# Designing a minibinder for a TfoX N-terminal domain

The target is a TfoX N-terminal domain-containing protein from Nocardioidaceae.

Target sequence: MAYDVELADRIRDVLETTDDLDVPSEVVEKQMFGGLGFLVGGHMAVAAGSRGDLMVRVDPDRAPELLALAHVEPMVMSGRPAEGWLRVAAEGCLEVDDLRRWVEVGLERVRQLPPKPGKG

Starting binder: NKEDFENSPEYKELMRFFAKVLKIFIKAGYSQKEIMKMMKSIVPALGLDFDEYEDEIAYIAFELNQ

In silico complex, binder last:
Amino acid sequence: MAYDVELADRIRDVLETTDDLDVPSEVVEKQMFGGLGFLVGGHMAVAAGSRGDLMVRVDPDRAPELLALAHVEPMVMSGRPAEGWLRVAAEGCLEVDDLRRWVEVGLERVRQLPPKPGKG
Amino acid sequence: NKEDFENSPEYKELMRFFAKVLKIFIKAGYSQKEIMKMMKSIVPALGLDFDEYEDEIAYIAFELNQ
């Protein structure tokens, strides 16, 4: 499986233009099984899926308000909502301002997490 | 180096192995917490650091969940 290359390029563009972050030098890209993850401090903030969808790390306490937005779905595992992640459908990633918002959500969550040891 | 390993055939085989294991657990109906707990035991048993693969495992589960 292969990730959506255009979405990944658009995420890179957002990361280069996101104010208020030490982002370009700190973000590690990691090829996943069918996706491309964008990691900060060893934590995946977002990942470009194979179908133009986006996996976004979120604070579980904030998930209900985010799920009320258009094109946002629970990440589902074994038929049940998974904590800590959301799926944003491809339609929710089409506009640059929408994509930027989701990338920023993921980055904001990761900044709340202690960096993993040895991840710099 | 780490980037070379992540592009290696061995890494791709490891990810395929994780995907097969995760597919079994998902089909069996285990919850997210149960799956991650089992993987936290499995990954070190392979001589690997779970912290290095935790989010990749979550991503694989995300992709398999259709």

All structures and binding effects here are computed predictions, not measurements.

1. E56D+Y59R+N65G changes the binder's fourth helix. E56 forms a salt bridge with target K30, Y59 nestles against target M32 through G35, and N65 hydrogen-bonds to target V76. Together, the replacements are predicted to compromise affinity severely. No reliable binding pose emerges. Putting a charge in Y59's largely nonpolar site is a plausible cause, though it is not tested alone.

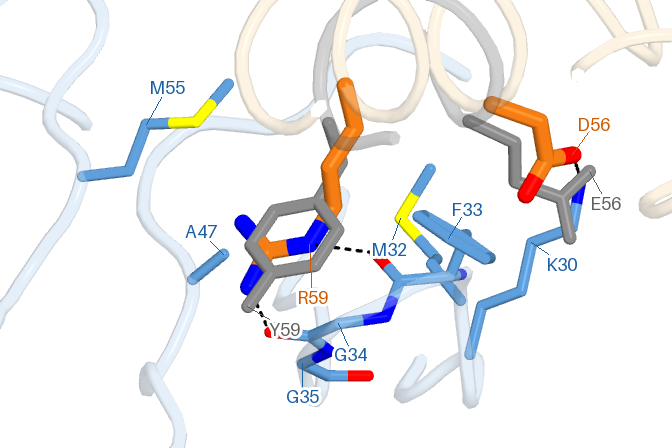
Y59R and E56D near target K30, M32 and F33, with old side chains gray, new ones orange and target residues blue. Only one of the repeated predictions is pictured each time, with dashes for its possible hydrogen bonds; the text counts only contacts that most of the models share.

2. E56L+A61P+N65D revisits positions 56 and 65 and replaces A61, which touches target M77. Predicted affinity sinks below the running best, still the starting design. L56 stays against target K30 without the salt bridge, D65 finds no lasting partner, and the binder shifts, bringing P61 against target F33. Proline may distort the helix, and the lost charge pair may also matter.

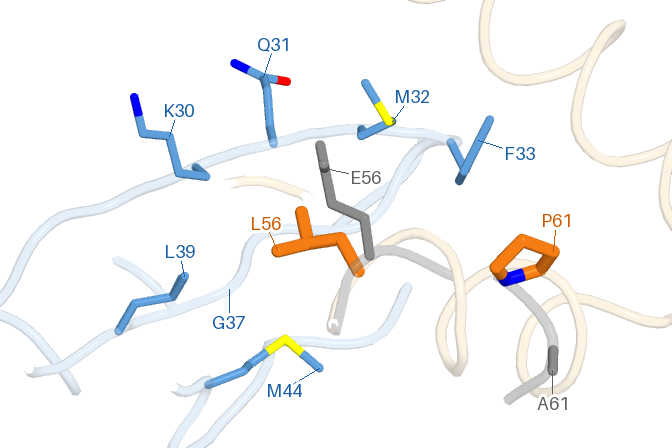
E56L and A61P near target K30, M32, F33 and M44.

3. I26F enlarges a second-helix residue that rests on target M77. Under this replacement, modelled binding is probably worse. F26 makes no stable contact, and binder G29 loses its backbone hydrogen bond to target R80. The ring seems to lack a good seat in these surroundings.

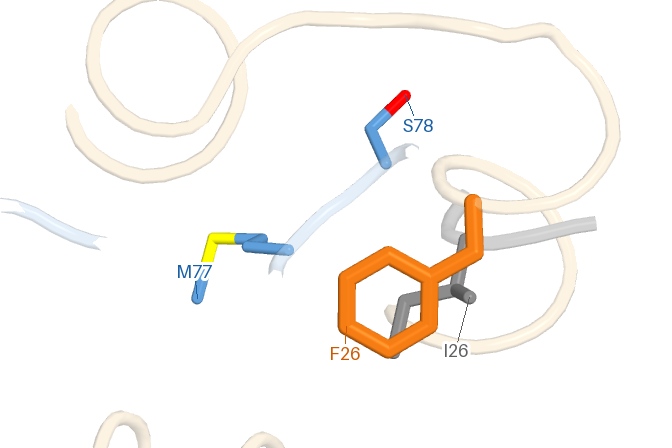
I26F beside target M77 and S78.

4. Y30G removes the side chain of a loop residue whose backbone hydrogen-bonds to target S78 and R80. Compared with the running best, its binding is predicted to be worse. G30 keeps only the S78 bond, and neighboring G29 also lets go of R80. Glycine's flexibility may loosen the loop.

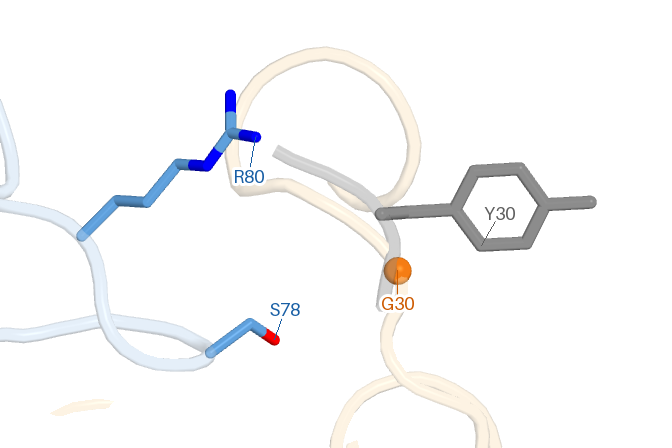
Y30G beside target S78 and R80.

5. I35H replaces a third-helix residue lying against target M77. The computed verdict is an impaired binder. H35 still reaches M77, but contacts elsewhere with target K30, R80 and W85 are lost. A polar ring likely suits the greasy methionine less well than isoleucine does.

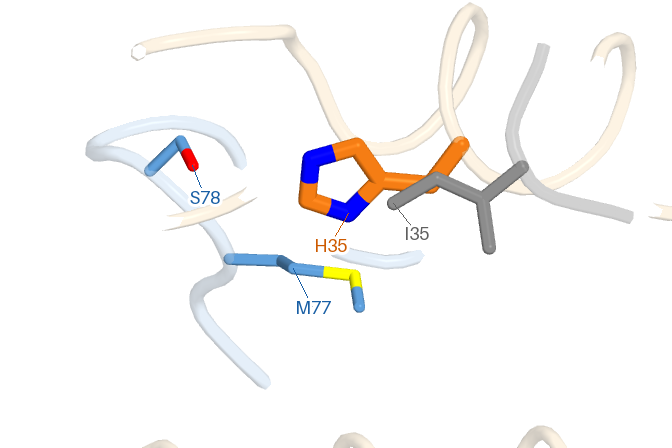
I35H beside target M77 and S78.

6. N65S shortens the residue that hydrogen-bonds to the backbone of target V76. The replacement is predicted to spare affinity, and it is not kept. S65 only grazes the target, while binder Y59 gains a hydrogen bond to target G35. The asparagine's bond appears dispensable.

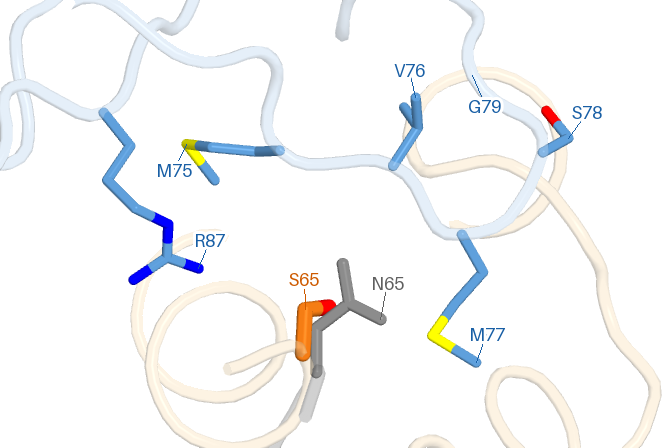
N65S near target M75, V76, M77 and R87.

7. K2V+I26N+G29E replaces a lysine near the similarly charged target K119, the isoleucine on target M77, and the glycine bonded to target R80. Expected affinity stays level with the running best, which stands. V2 has no stable contact, N26 hydrogen-bonds to target S78, and E29 preserves the backbone bond to R80. The new polar contact may offset the lost nonpolar one.

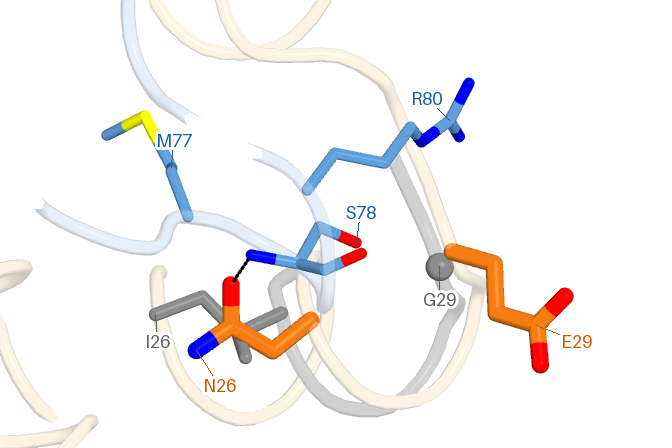
I26N and G29E near target M77, S78 and R80.

8. Q32R+E54Q+E56Y replaces a glutamine touching target M77, A82 and E83, along with the glutamates paired with target K116 and K30. Under these replacements, predicted binding is worse. R32 loses the hold on E83, and both salt bridges disappear, although Y56 reaches target L39. Removing negative charge opposite the lysines is a likely contributor.

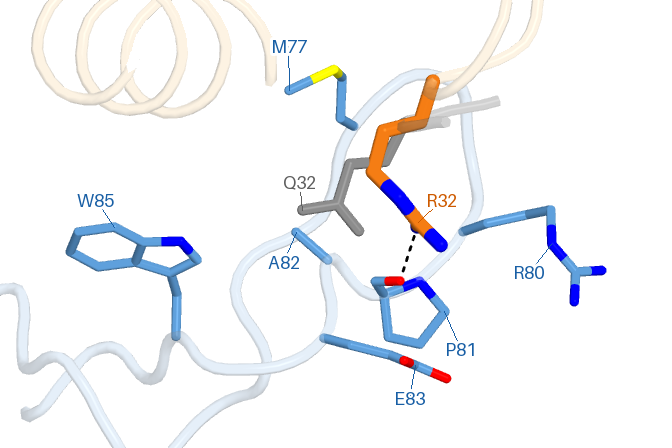
Q32R near target M77, A82 and E83.

9. Q32F+D55N+N65S changes that same glutamine, the asparagine on target V76, and D55, which contacts target M44 and W85 and pairs with target R57. Compared with the running best, binding is predicted to be better, and all three replacements carry forward. F32 settles against target M75, V76 and W85. N55 gives up the salt bridge but hydrogen-bonds to the target backbone at G42 as well as M44, while S65 touches target V76. Since N65S alone is neutral, the gain likely comes from the ring, the amide or both.

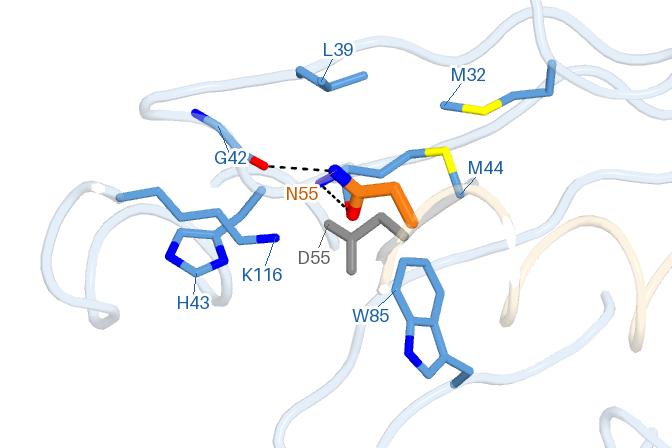
D55N near target G42, H43, M44 and W85.

10. S31T adds a methyl group to a loop residue that contacts target S78 and R80. The computed verdict is an equivalent binder, so serine stays. T31 leans on target G79 instead, suggesting that the loop accommodates another small, neutral side chain.

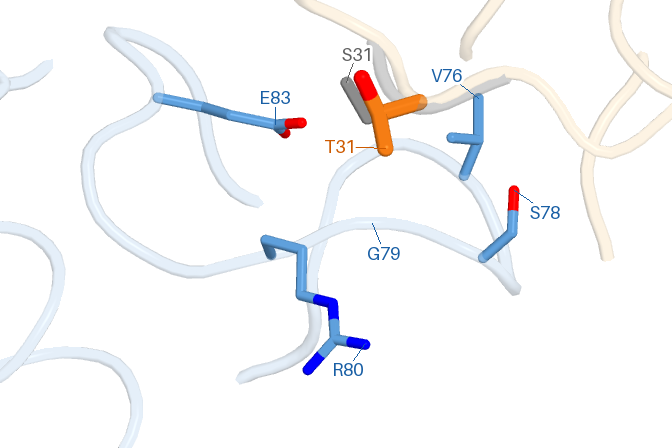
S31T near target S78, G79 and R80.

11. I26F returns in the current running best, where I26 merely brushes target V76. The replacement boosts predicted affinity and is kept. F26 now rests on target M77, and binder F32 and I35 also gain contact with it. The three appear to form a nonpolar cluster around the methionine. Variant 3 has glutamine at position 32, which may explain why the same replacement fares differently there.

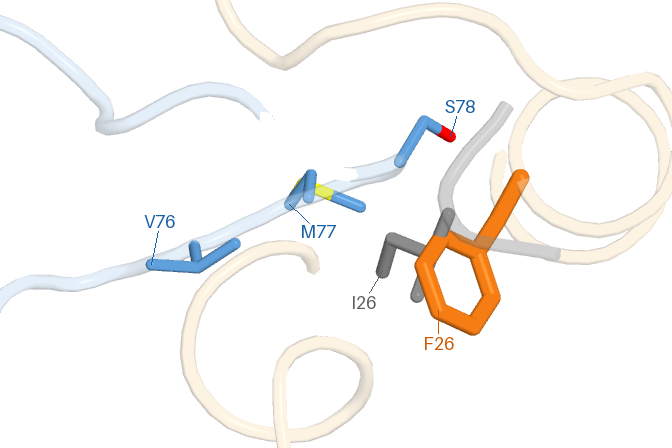
I26F beside target V76, M77 and S78.

12. A19L+Y59Q+S65Q changes an alanine on target F33, the tyrosine lying along target M32 through G35, and a serine now bonded to target R87. Predicted affinity sinks far below the running best. L19 still touches F33, but Q59 covers much less of the tyrosine's site, Q65 only skims the target, and the binder shifts. Losing the aromatic ring is the leading suspect, as it would fit variant 1 too.

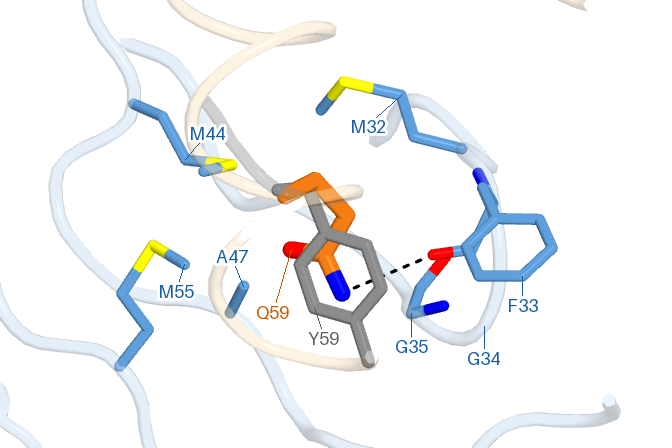
Y59Q near target M32, F33, G34 and G35.

13. I35L+N55H+Q66N alters the isoleucine on target M77, the asparagine bonded to target G42 and M44, and the terminal glutamine that grazes target R87. Under these replacements, modelled binding is worse. L35 retains M77 and N66 meets R87, while H55 lies against target M32, L39 and M44 without the backbone hydrogen bonds. Their loss may outweigh the added contact.

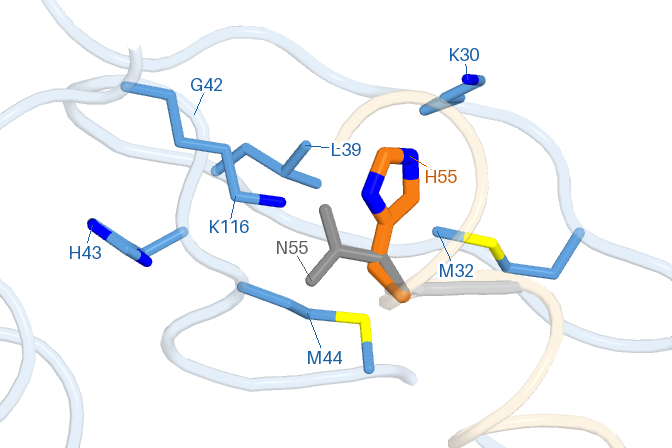
N55H near target M32, L39, G42 and M44.

14. K2M+F32Q+E52D replaces the lysine near target K30 and K119, the ring on target M75, M77, A82 and W85, and a glutamate paired with K119. Compared with the running best, binding is predicted to be worse. M2 makes no lasting contact, Q32 loses M75 and W85, and D52 drops the salt bridge. Either of these losses could be responsible.

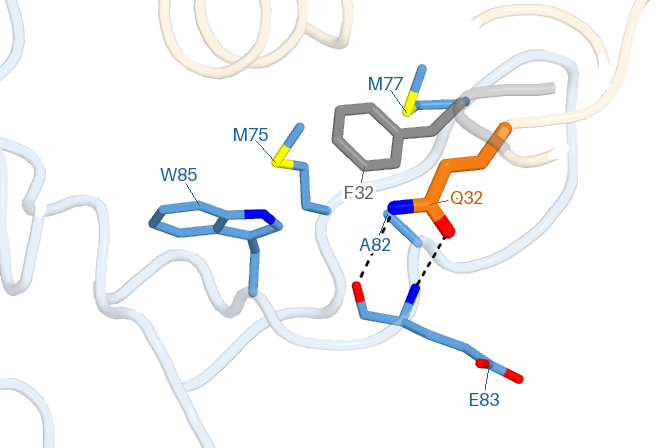
F32Q near target M75, M77, A82 and W85.

15. E63I replaces a fourth-helix glutamate that hydrogen-bonds to target S50 and forms a salt bridge with target R51. The computed verdict is an impaired binder. I63 makes only glancing contact with target F33. A hydrocarbon side chain can supply neither polar interaction, which likely explains the decline.

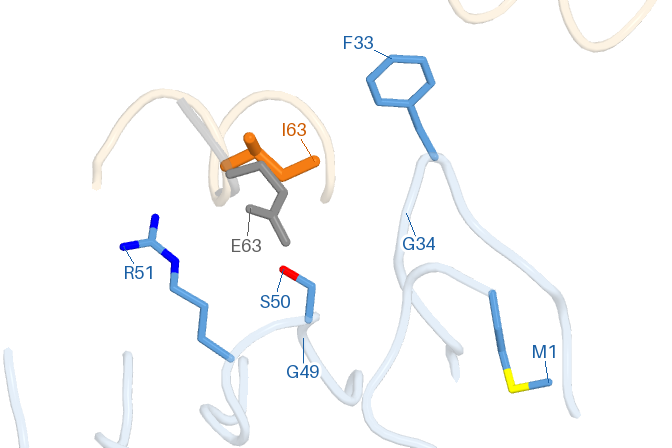
E63I near target F33, S50 and R51.

16. S31R changes the loop serine resting against target R80. The replacement is predicted to compromise affinity. R31 still touches R80 but brings two positive charges together, and binder A19 loses contact with target F33. Repulsion would explain why arginine fares worse here than neutral threonine.

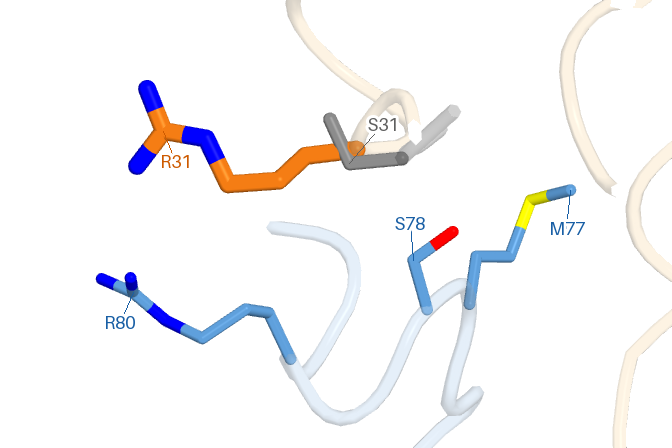
S31R near target M77, S78 and R80.

17. F32G+E52D+Q66N removes the ring on target M75, M77, A82 and W85, and shortens the residues facing target K119 and R87. Predicted affinity falls far below the running best. D52 keeps its salt bridge this time and N66 meets R87, but G32 hardly reaches M77, and binder I35 loses it too. Disruption of the nonpolar cluster is the likeliest cause.

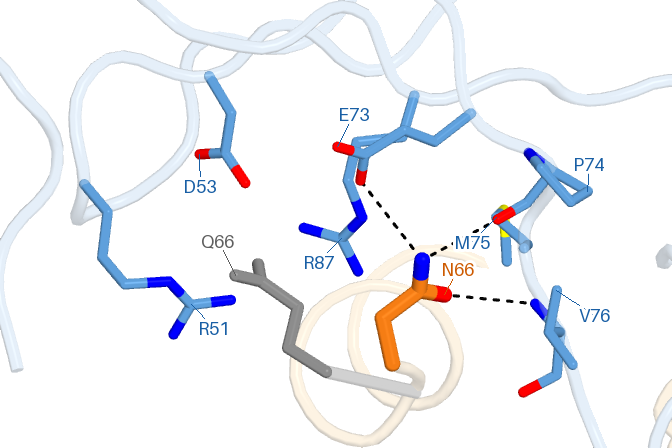
Q66N near target M75, V76 and R87.

The best design overall is variant 11, which carries I26F+Q32F+D55N+N65S and is predicted to bind far better than the starting design.

Final binder: NKEDFENSPEYKELMRFFAKVLKIFFKAGYSFKEIMKMMKSIVPALGLDFDEYENEIAYIAFELSQ

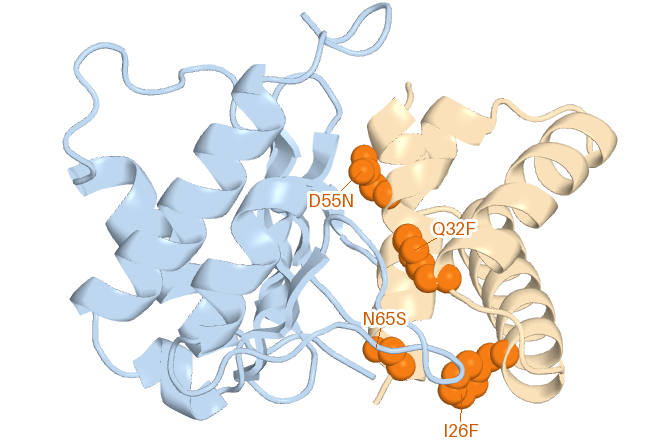
The final complex, with the target pale blue, the binder pale orange and side chains that differ from the start as orange spheres.

For this target, the predictions favor two nonpolar anchors. One is binder F26, F32 and I35 gathered around target M77, with F32 extending to target M75 and W85. Phenylalanine at 26 helps only in the background that includes F32. The other is binder Y59 along target M32 through G35, supported by binder M15, A19 and I60 on target F33. Binder F62 adds contact with target M55 and M75 but is never varied. The cases for F32 and Y59 rest on combined replacements.

Around these anchors, the predictions favor matched polar groups: glutamate at binder position 63 for target S50 and R51 and, less certainly, asparagine at 55 for the target backbone at G42 and M44. Glutamates at binder positions 52, 54 and 56 also look useful, facing target K119, K116 and K30. In the binder's loop, position 31 does best small and neutral, while position 65 in the last helix accepts serine or asparagine.

Single replacements argue against glycine at binder position 30, arginine at 31, histidine at 35 and isoleucine at 63. The combined variants also suggest avoiding proline in the fourth helix and the loss of either aromatic ring at 32 or 59.